The target is the chaperone NapD from Rhodospirillales.

Target sequence: MPRAPEVHISSLVIQHSPDRTEAVREAANAVAGLEWCASENGKAVVTLVTASAAEVVDRIAQLNAVPGVHTTTMVYHHYEPADAIDAA

Starting nanobody, numbered sequentially along its chain: QWQLVESGGGLVQAGGSLRLSCTASGFTFPPLFMGWYRQTAGNEREWVALIARSRTAYYADSVKGRFTISRDNAKNTVYLQMNSLKPEDTAVYYCTALNIIGLLGEIRRYWGQGTPVTVSS

Predicted structure:
Amino acid sequence: MPRAPEVHISSLVIQHSPDRTEAVREAANAVAGLEWCASENGKAVVTLVTASAAEVVDRIAQLNAVPGVHTTTMVYHHYEPADAIDAA
Amino acid sequence: QWQLVESGGGLVQAGGSLRLSCTASGFTFPPLFMGWYRQTAGNEREWVALIARSRTAYYADSVKGRFTISRDNAKNTVYLQMNSLKPEDTAVYYCTALNIIGLLGEIRRYWGQGTPVTVSS
Repeated sequence: MPRAPEVHISSLVIQHSPDRTEAVREAANAVAGLEWCASENGKAVVTLVTASAAEVVDRIAQLNAVPGVHTTTMVYHHYEPADAIDAA
Repeated sequence: QWQLVESGGGLVQAGGSLRLSCTASGFTFPPLFMGWYRQTAGNEREWVALIARSRTAYYADSVKGRFTISRDNAKNTVYLQMNSLKPEDTAVYYCTALNIIGLLGEIRRYWGQGTPVTVSS
């Protein structure tokens, strides 16, 4: 059985229509484990905490379904139990 | 110029408590996540706990129920309250922070110098 304490931390870059920023931000913040970090001119950086890598895929799909979202790209990924090699 | 400054480590008997603190300074924005790892000699760093800006907290199974992480966003300070300490909790405890470094989605991890904790039986 997979251990319940796995914690995956990802950053995602959302490219979206600039005039949809507030609607995208509200929809993104409703996604489980997601925090909105920064945005400018149709580009947003968000963090996502999930229990598995597969959940990241599901969250990206949720974001891609939001009207005005063009792409969602994972840029950073880290998970626990931490791999000390990943810290290098 | 960023800094992570740890305090609160030391020697304690099994069953005792310690409270670690780590203050972040020199970051333009409050760190997205703050947390703690620990390391014993000859082993990889082991995750202990993590806390988001929202104060949502995450714990390794080995410490759940015994350790509590909290943060004061106004002071950019994270705390680790360690109760019911066991000899296997003996380690160097490292404060860590994750923060953005741009709009390209890069996140950088920052480390403190570590604070030793020894739990004697």

All structures and effects on binding here are a model's predictions, presumably reasonable but not measured.

The first candidate carries A52Q in the binder's CDR2 and is predicted to stabilize the complex. Alanine only grazes target E35, whereas the longer glutamine hydrogen-bonds to it and rests against target V49. Reach and a polar tip probably both help, and binder R109 also gains a salt bridge to target E80. This candidate becomes the baseline.

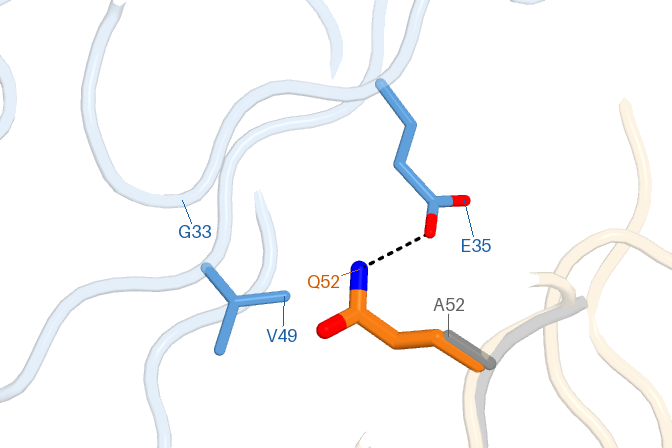
A52Q beside target G33, E35 and V49, with the old side chain in gray, the new one in orange and target residues in blue. These views use one predicted model apiece and draw its polar contacts as dashes; the text goes by what most predictions agree on, which may be fewer bonds.

L98F, in CDR3, is predicted to destabilize the complex. Leucine lies against target I9, but the phenyl ring meets target H78 instead, and binder Q52 loses its hydrogen bond to target E35. The new contact apparently does not repay these losses, and the baseline stands.

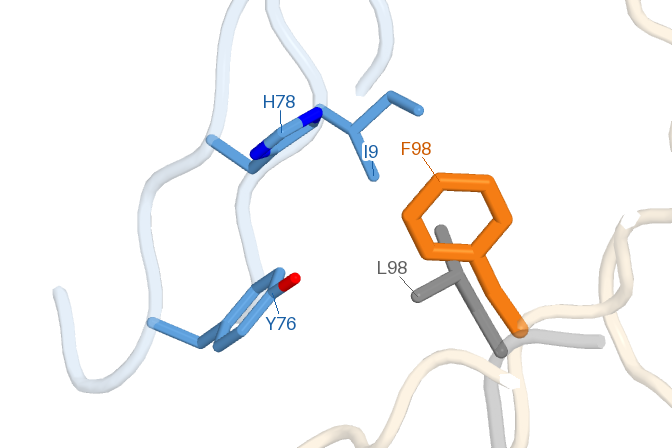
L98F with target I9, Y76 and H78.

With G105F, also in CDR3, the prediction is strong destabilization. The glycine backbone hydrogen-bonds to S11 in a target strand, a close approach that may leave no room for a ring. The candidate cannot be placed reliably on the target, so this remains an inference. Glycine stays.

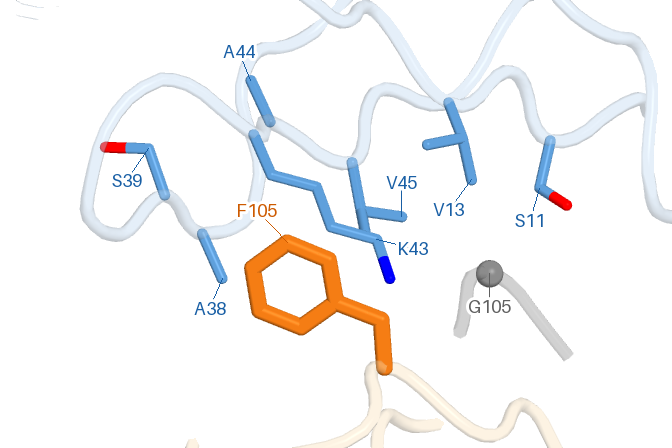
G105F laid onto the baseline pose, near target S11, V13, K43 and V45.

The CDR3 substitution L98W is predicted to destabilize the complex. Tryptophan keeps leucine's contact with target I9, yet the hydrogen bond between binder Q52 and target E35 again disappears. The extra bulk may disturb the fit elsewhere, and the substitution is set aside.

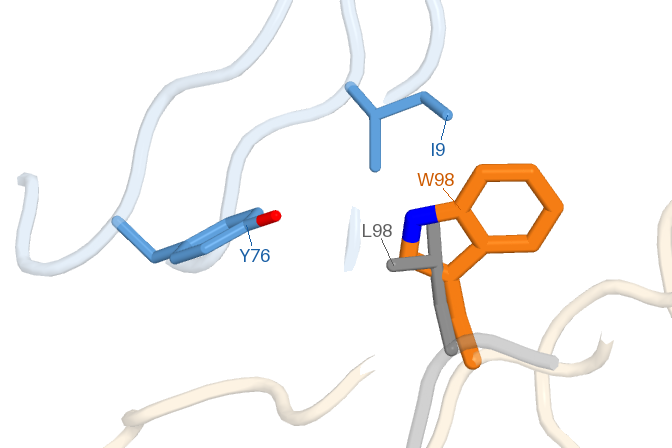
L98W with target I9 and Y76.

I107T, further along CDR3, is predicted to destabilize the complex greatly. Isoleucine packs against target S11 and Y76; threonine still touches Y76 and hydrogen-bonds to S11. The binder shifts, however. Despite some new contacts, its Y58 leaves target V7, its L98 leaves target I9, and its L103 loses a backbone hydrogen bond to target K43. Nonpolar bulk seems more useful here than a hydroxyl, and I107 remains.

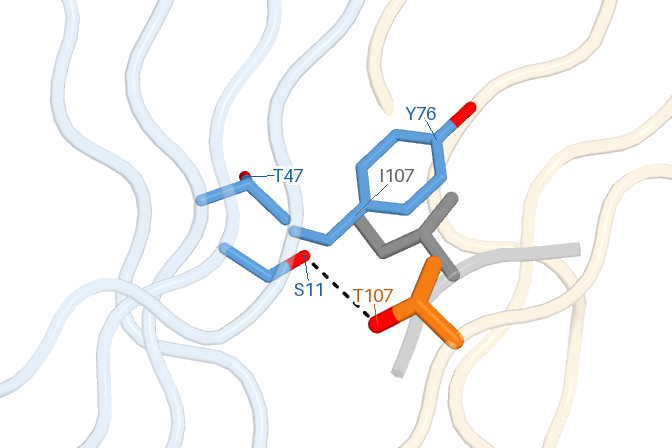
I107T with target S11, T47 and Y76.

The next candidate combines L32F and F33L in CDR1 and is predicted to stabilize the complex. Position 32 moves from target C37 to I9 and T47, while position 33 gives up T47 but keeps I9 and V49. As the pose adjusts, binder W47 gains target E6, binder I100 gains target V45, and binder L50 leaves target I9. Binder Q52 switches its hydrogen bond from target E35 to the backbone of G33. The relocated ring may suit this largely nonpolar strand surface better, though neither substitution can be credited alone. Both enter the baseline.

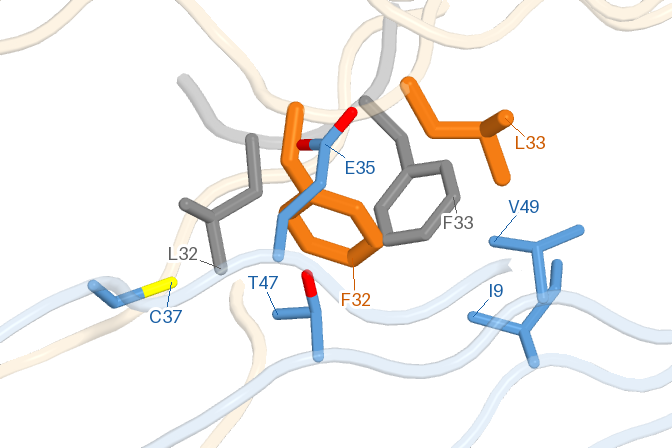
L32F and F33L with target I9, C37, T47 and V49.

Pairing Q52E in CDR2 with I100R in CDR3 is predicted to destabilize the complex severely. In the baseline, Q52 bonds to the target's G33 backbone and touches V49, while I100 sits against target C37, V45 and T47. Glutamate lacks the amide's hydrogen-bond donor, and arginine brings charge to a mostly nonpolar patch. Either could be costly, but no dependable pose emerges to show how. Neither is kept.

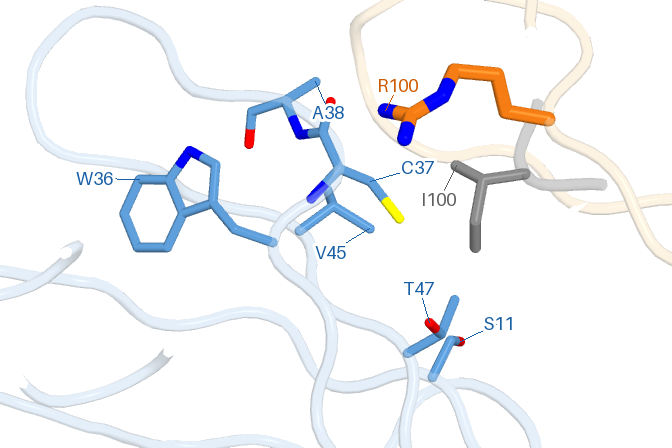
I100R superimposed on the baseline pose, near target C37, V45 and T47.

S54K, in CDR2, leaves predicted stability about the same. Serine scarcely reaches target E35, whereas lysine packs against it, makes a backbone hydrogen bond with it and bonds to the backbone of target L34. The cost of ordering and desolvating a flexible side chain may cancel these gains. The baseline keeps serine.

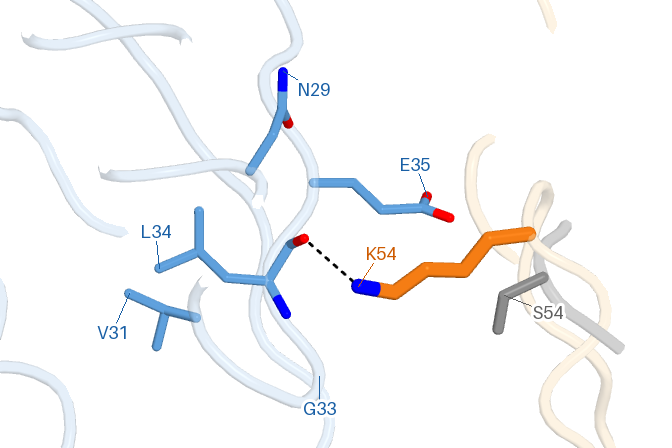
S54K with target G33, L34 and E35.

Together, the CDR3 substitutions G102M and G105T are predicted to destabilize the complex strongly. G102 brushes target V45, but methionine finds no lasting partner. T105 touches target V13 and V45 in place of glycine's backbone bond to S11, and the shifted binder loses contacts at target E6, V7 and A38. The pair is dropped. The result fits a need for glycine at 105, although methionine may share the blame.

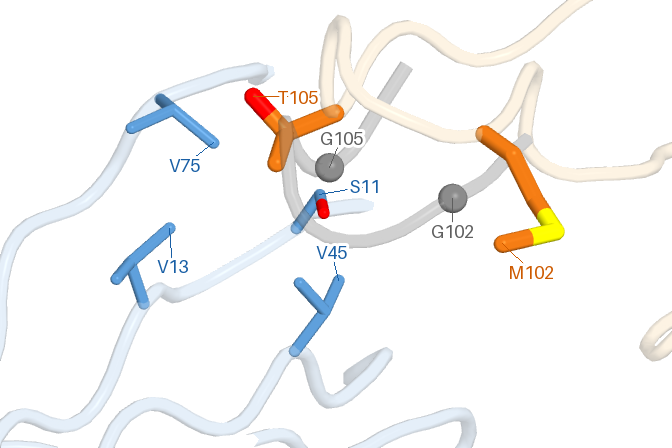
G102M and G105T with target S11, V13, V45 and V75.

For P31I in CDR1, the prediction is essentially no change in stability. Neither residue engages the target consistently, which probably explains the tolerance. Elsewhere, contacts gained at target E35 accompany losses at V7 and T47. Proline is retained.

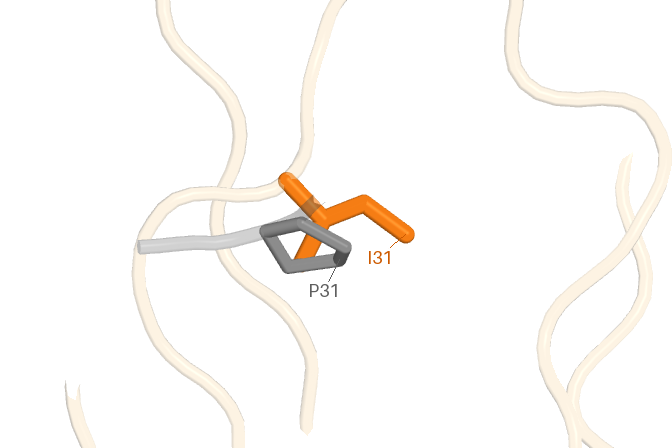
P31I, with no target residue close enough to be drawn.

G105K, alone in CDR3, is predicted to destabilize the complex greatly. The backbone bond to target S11 disappears, and lysine offers no steady contact in return. The pose shifts, with binder F32 trading target I9 for C37 and binder Y58 leaving target V7. Aromatic, small polar and charged replacements have now all appeared in much poorer candidates, suggesting that the loop needs glycine's small size or backbone freedom. The baseline is unchanged.

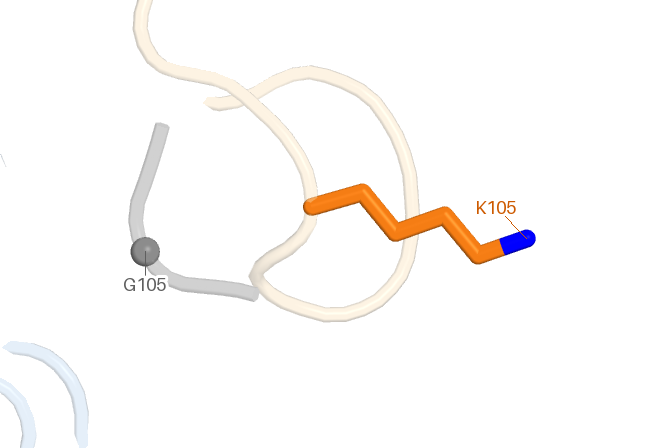
G105K with the old binder laid onto the new pose and no target residue near enough to be drawn.

Applied to the current baseline, L98F in CDR3 is predicted to stabilize the complex. The ring now keeps leucine's contact with target I9 while also reaching H78, and binder R109 gains packing and a hydrogen bond with that histidine. Earlier, the same substitution gave up I9 and cost Q52 its bond to target E35. The intervening CDR1 changes, which moved the pose and gave Q52 another partner, plausibly let the ring fit without those penalties. F98 joins the baseline.

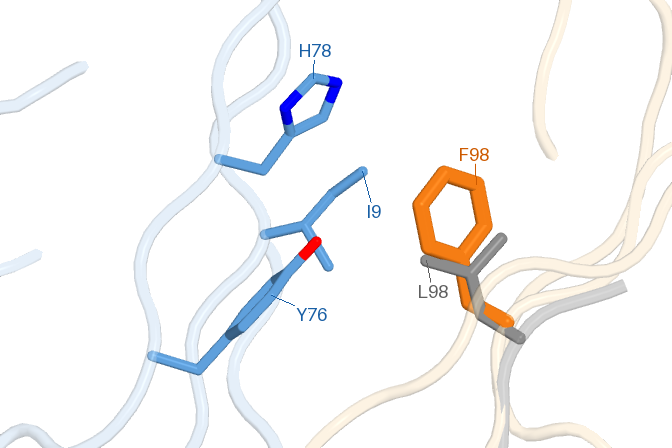
L98F with target I9, Y76 and H78.

A candidate with R53W and Y59L, both in CDR2, is predicted to destabilize the complex sharply. Arginine packs against target E35 and forms a salt bridge with it, while neutral tryptophan merely skims it. Position 59 loses a faint contact with target P5, and binder W47 parts from target E80 and P81. New hydrogen bonds from binder S54 to E35 do not appear to compensate. The lost charge pair is a likely contributor, though it is not tested alone, and both substitutions are discarded.

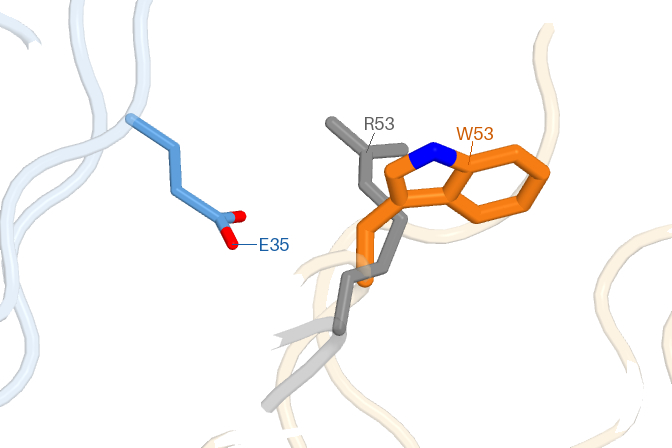
R53W with target E35.

Y58K, in CDR2, is predicted to destabilize the complex. Tyrosine spreads over target V7, V49, T50 and A51 and hydrogen-bonds to the V49 backbone. Lysine only grazes V7 and A51, and binder W47 loses target E6, V7 and E80. Even with new backbone bonds from CDR2 to target E35, a flexible charged chain seems a poor replacement for the broad ring. Tyrosine stays.

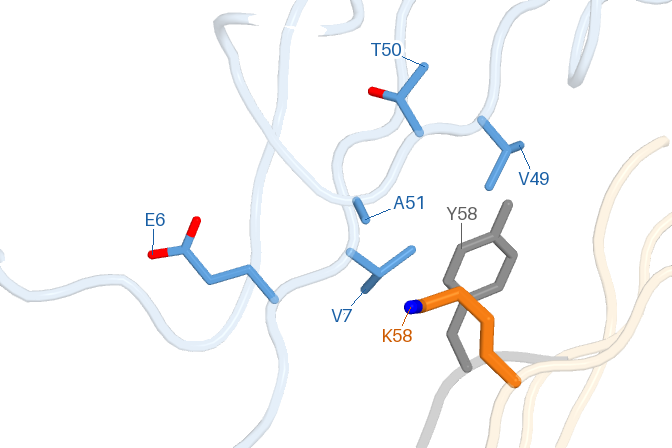
Y58K with target V7, V49, T50 and A51.

Predicted stability hardly moves with L104S in CDR3. Leucine lies at the fringe of target V13, K43, V45 and V75, and serine remains marginally near V13 and V75, so this side chain probably contributes little. Binder R109 loses its packing on target H78 and its salt bridge to E80; the contacts do not explain why that costs so little. The baseline keeps leucine.

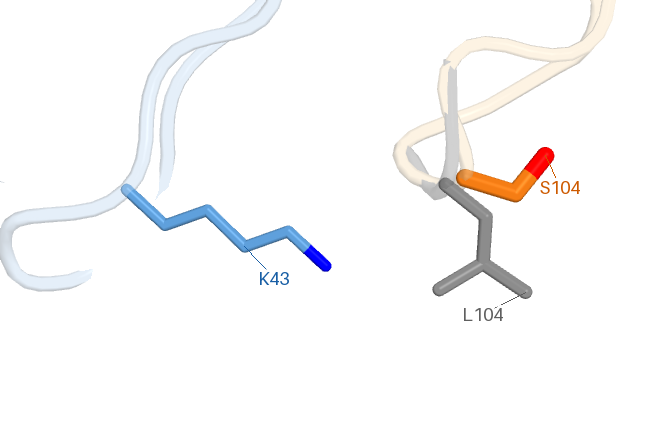
L104S with target K43.

Combining L33G in CDR1 with Y59W in CDR2 is predicted to destabilize the complex strongly. Glycine gives up leucine's packing against target I9 and V49, while tryptophan, like tyrosine, only brushes target P5. Binder L50 moves from target V7 to I9, and binder W47 loses P5. A gap in the nonpolar interface is the likelier cause, but the pair does not isolate it. Neither substitution is adopted.

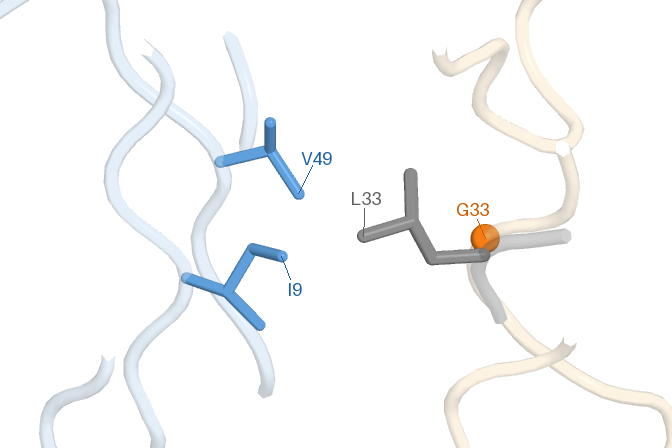
L33G with target I9 and V49.

The best design carries L32F, F33L, A52Q and L98F. It is predicted to form a far more stable complex than the starting nanobody, with a confidently modelled interface.

Final sequence: QWQLVESGGGLVQAGGSLRLSCTASGFTFPPFLMGWYRQTAGNEREWVALIQRSRTAYYADSVKGRFTISRDNAKNTVYLQMNSLKPEDTAVYYCTAFNIIGLLGEIRRYWGQGTPVTVSS

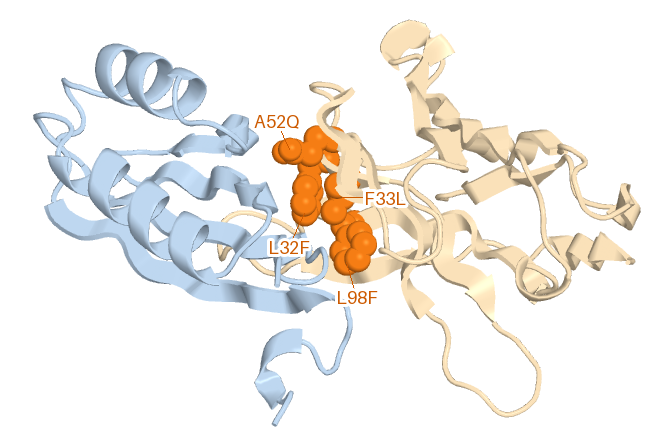
The whole final complex, with the target in pale blue, the binder in pale orange and side chains that differ from the start as orange spheres.

The predictions favor a binder that covers the target's strands with fitted nonpolar side chains. Binder F32 and L33, as a pair, cover target I9, T47 and V49, and Y58 lays a ring across target V7 and V49 while bonding to the backbone. In CDR3, I100 and L103 gather around target V45, and I107 meets target S11 and Y76. Phenylalanine at 98 spans target I9 and H78, but is favored only with the CDR1 pair in place.

Around this core, the favored design matches polar groups to specific partners. Q52 reaches the backbone of target G33, R53 pairs with target E35, and G105 brings its backbone to target S11. Binder R109 and framework Y37 engage target E80, while framework W47 lies against target P5, E6, V7, E80 and P81.

The predictions argue against a side chain at binder position 105, threonine at 107 and lysine at 58. Less directly, paired substitutions warn against stripping position 33, charging 52 and 100, or removing the charge at 53. Positions 31, 54 and 104 tolerate the substitutions tried without benefiting. Overall, added contacts appear most useful when the nonpolar core and the backbone bond to target S11 are preserved.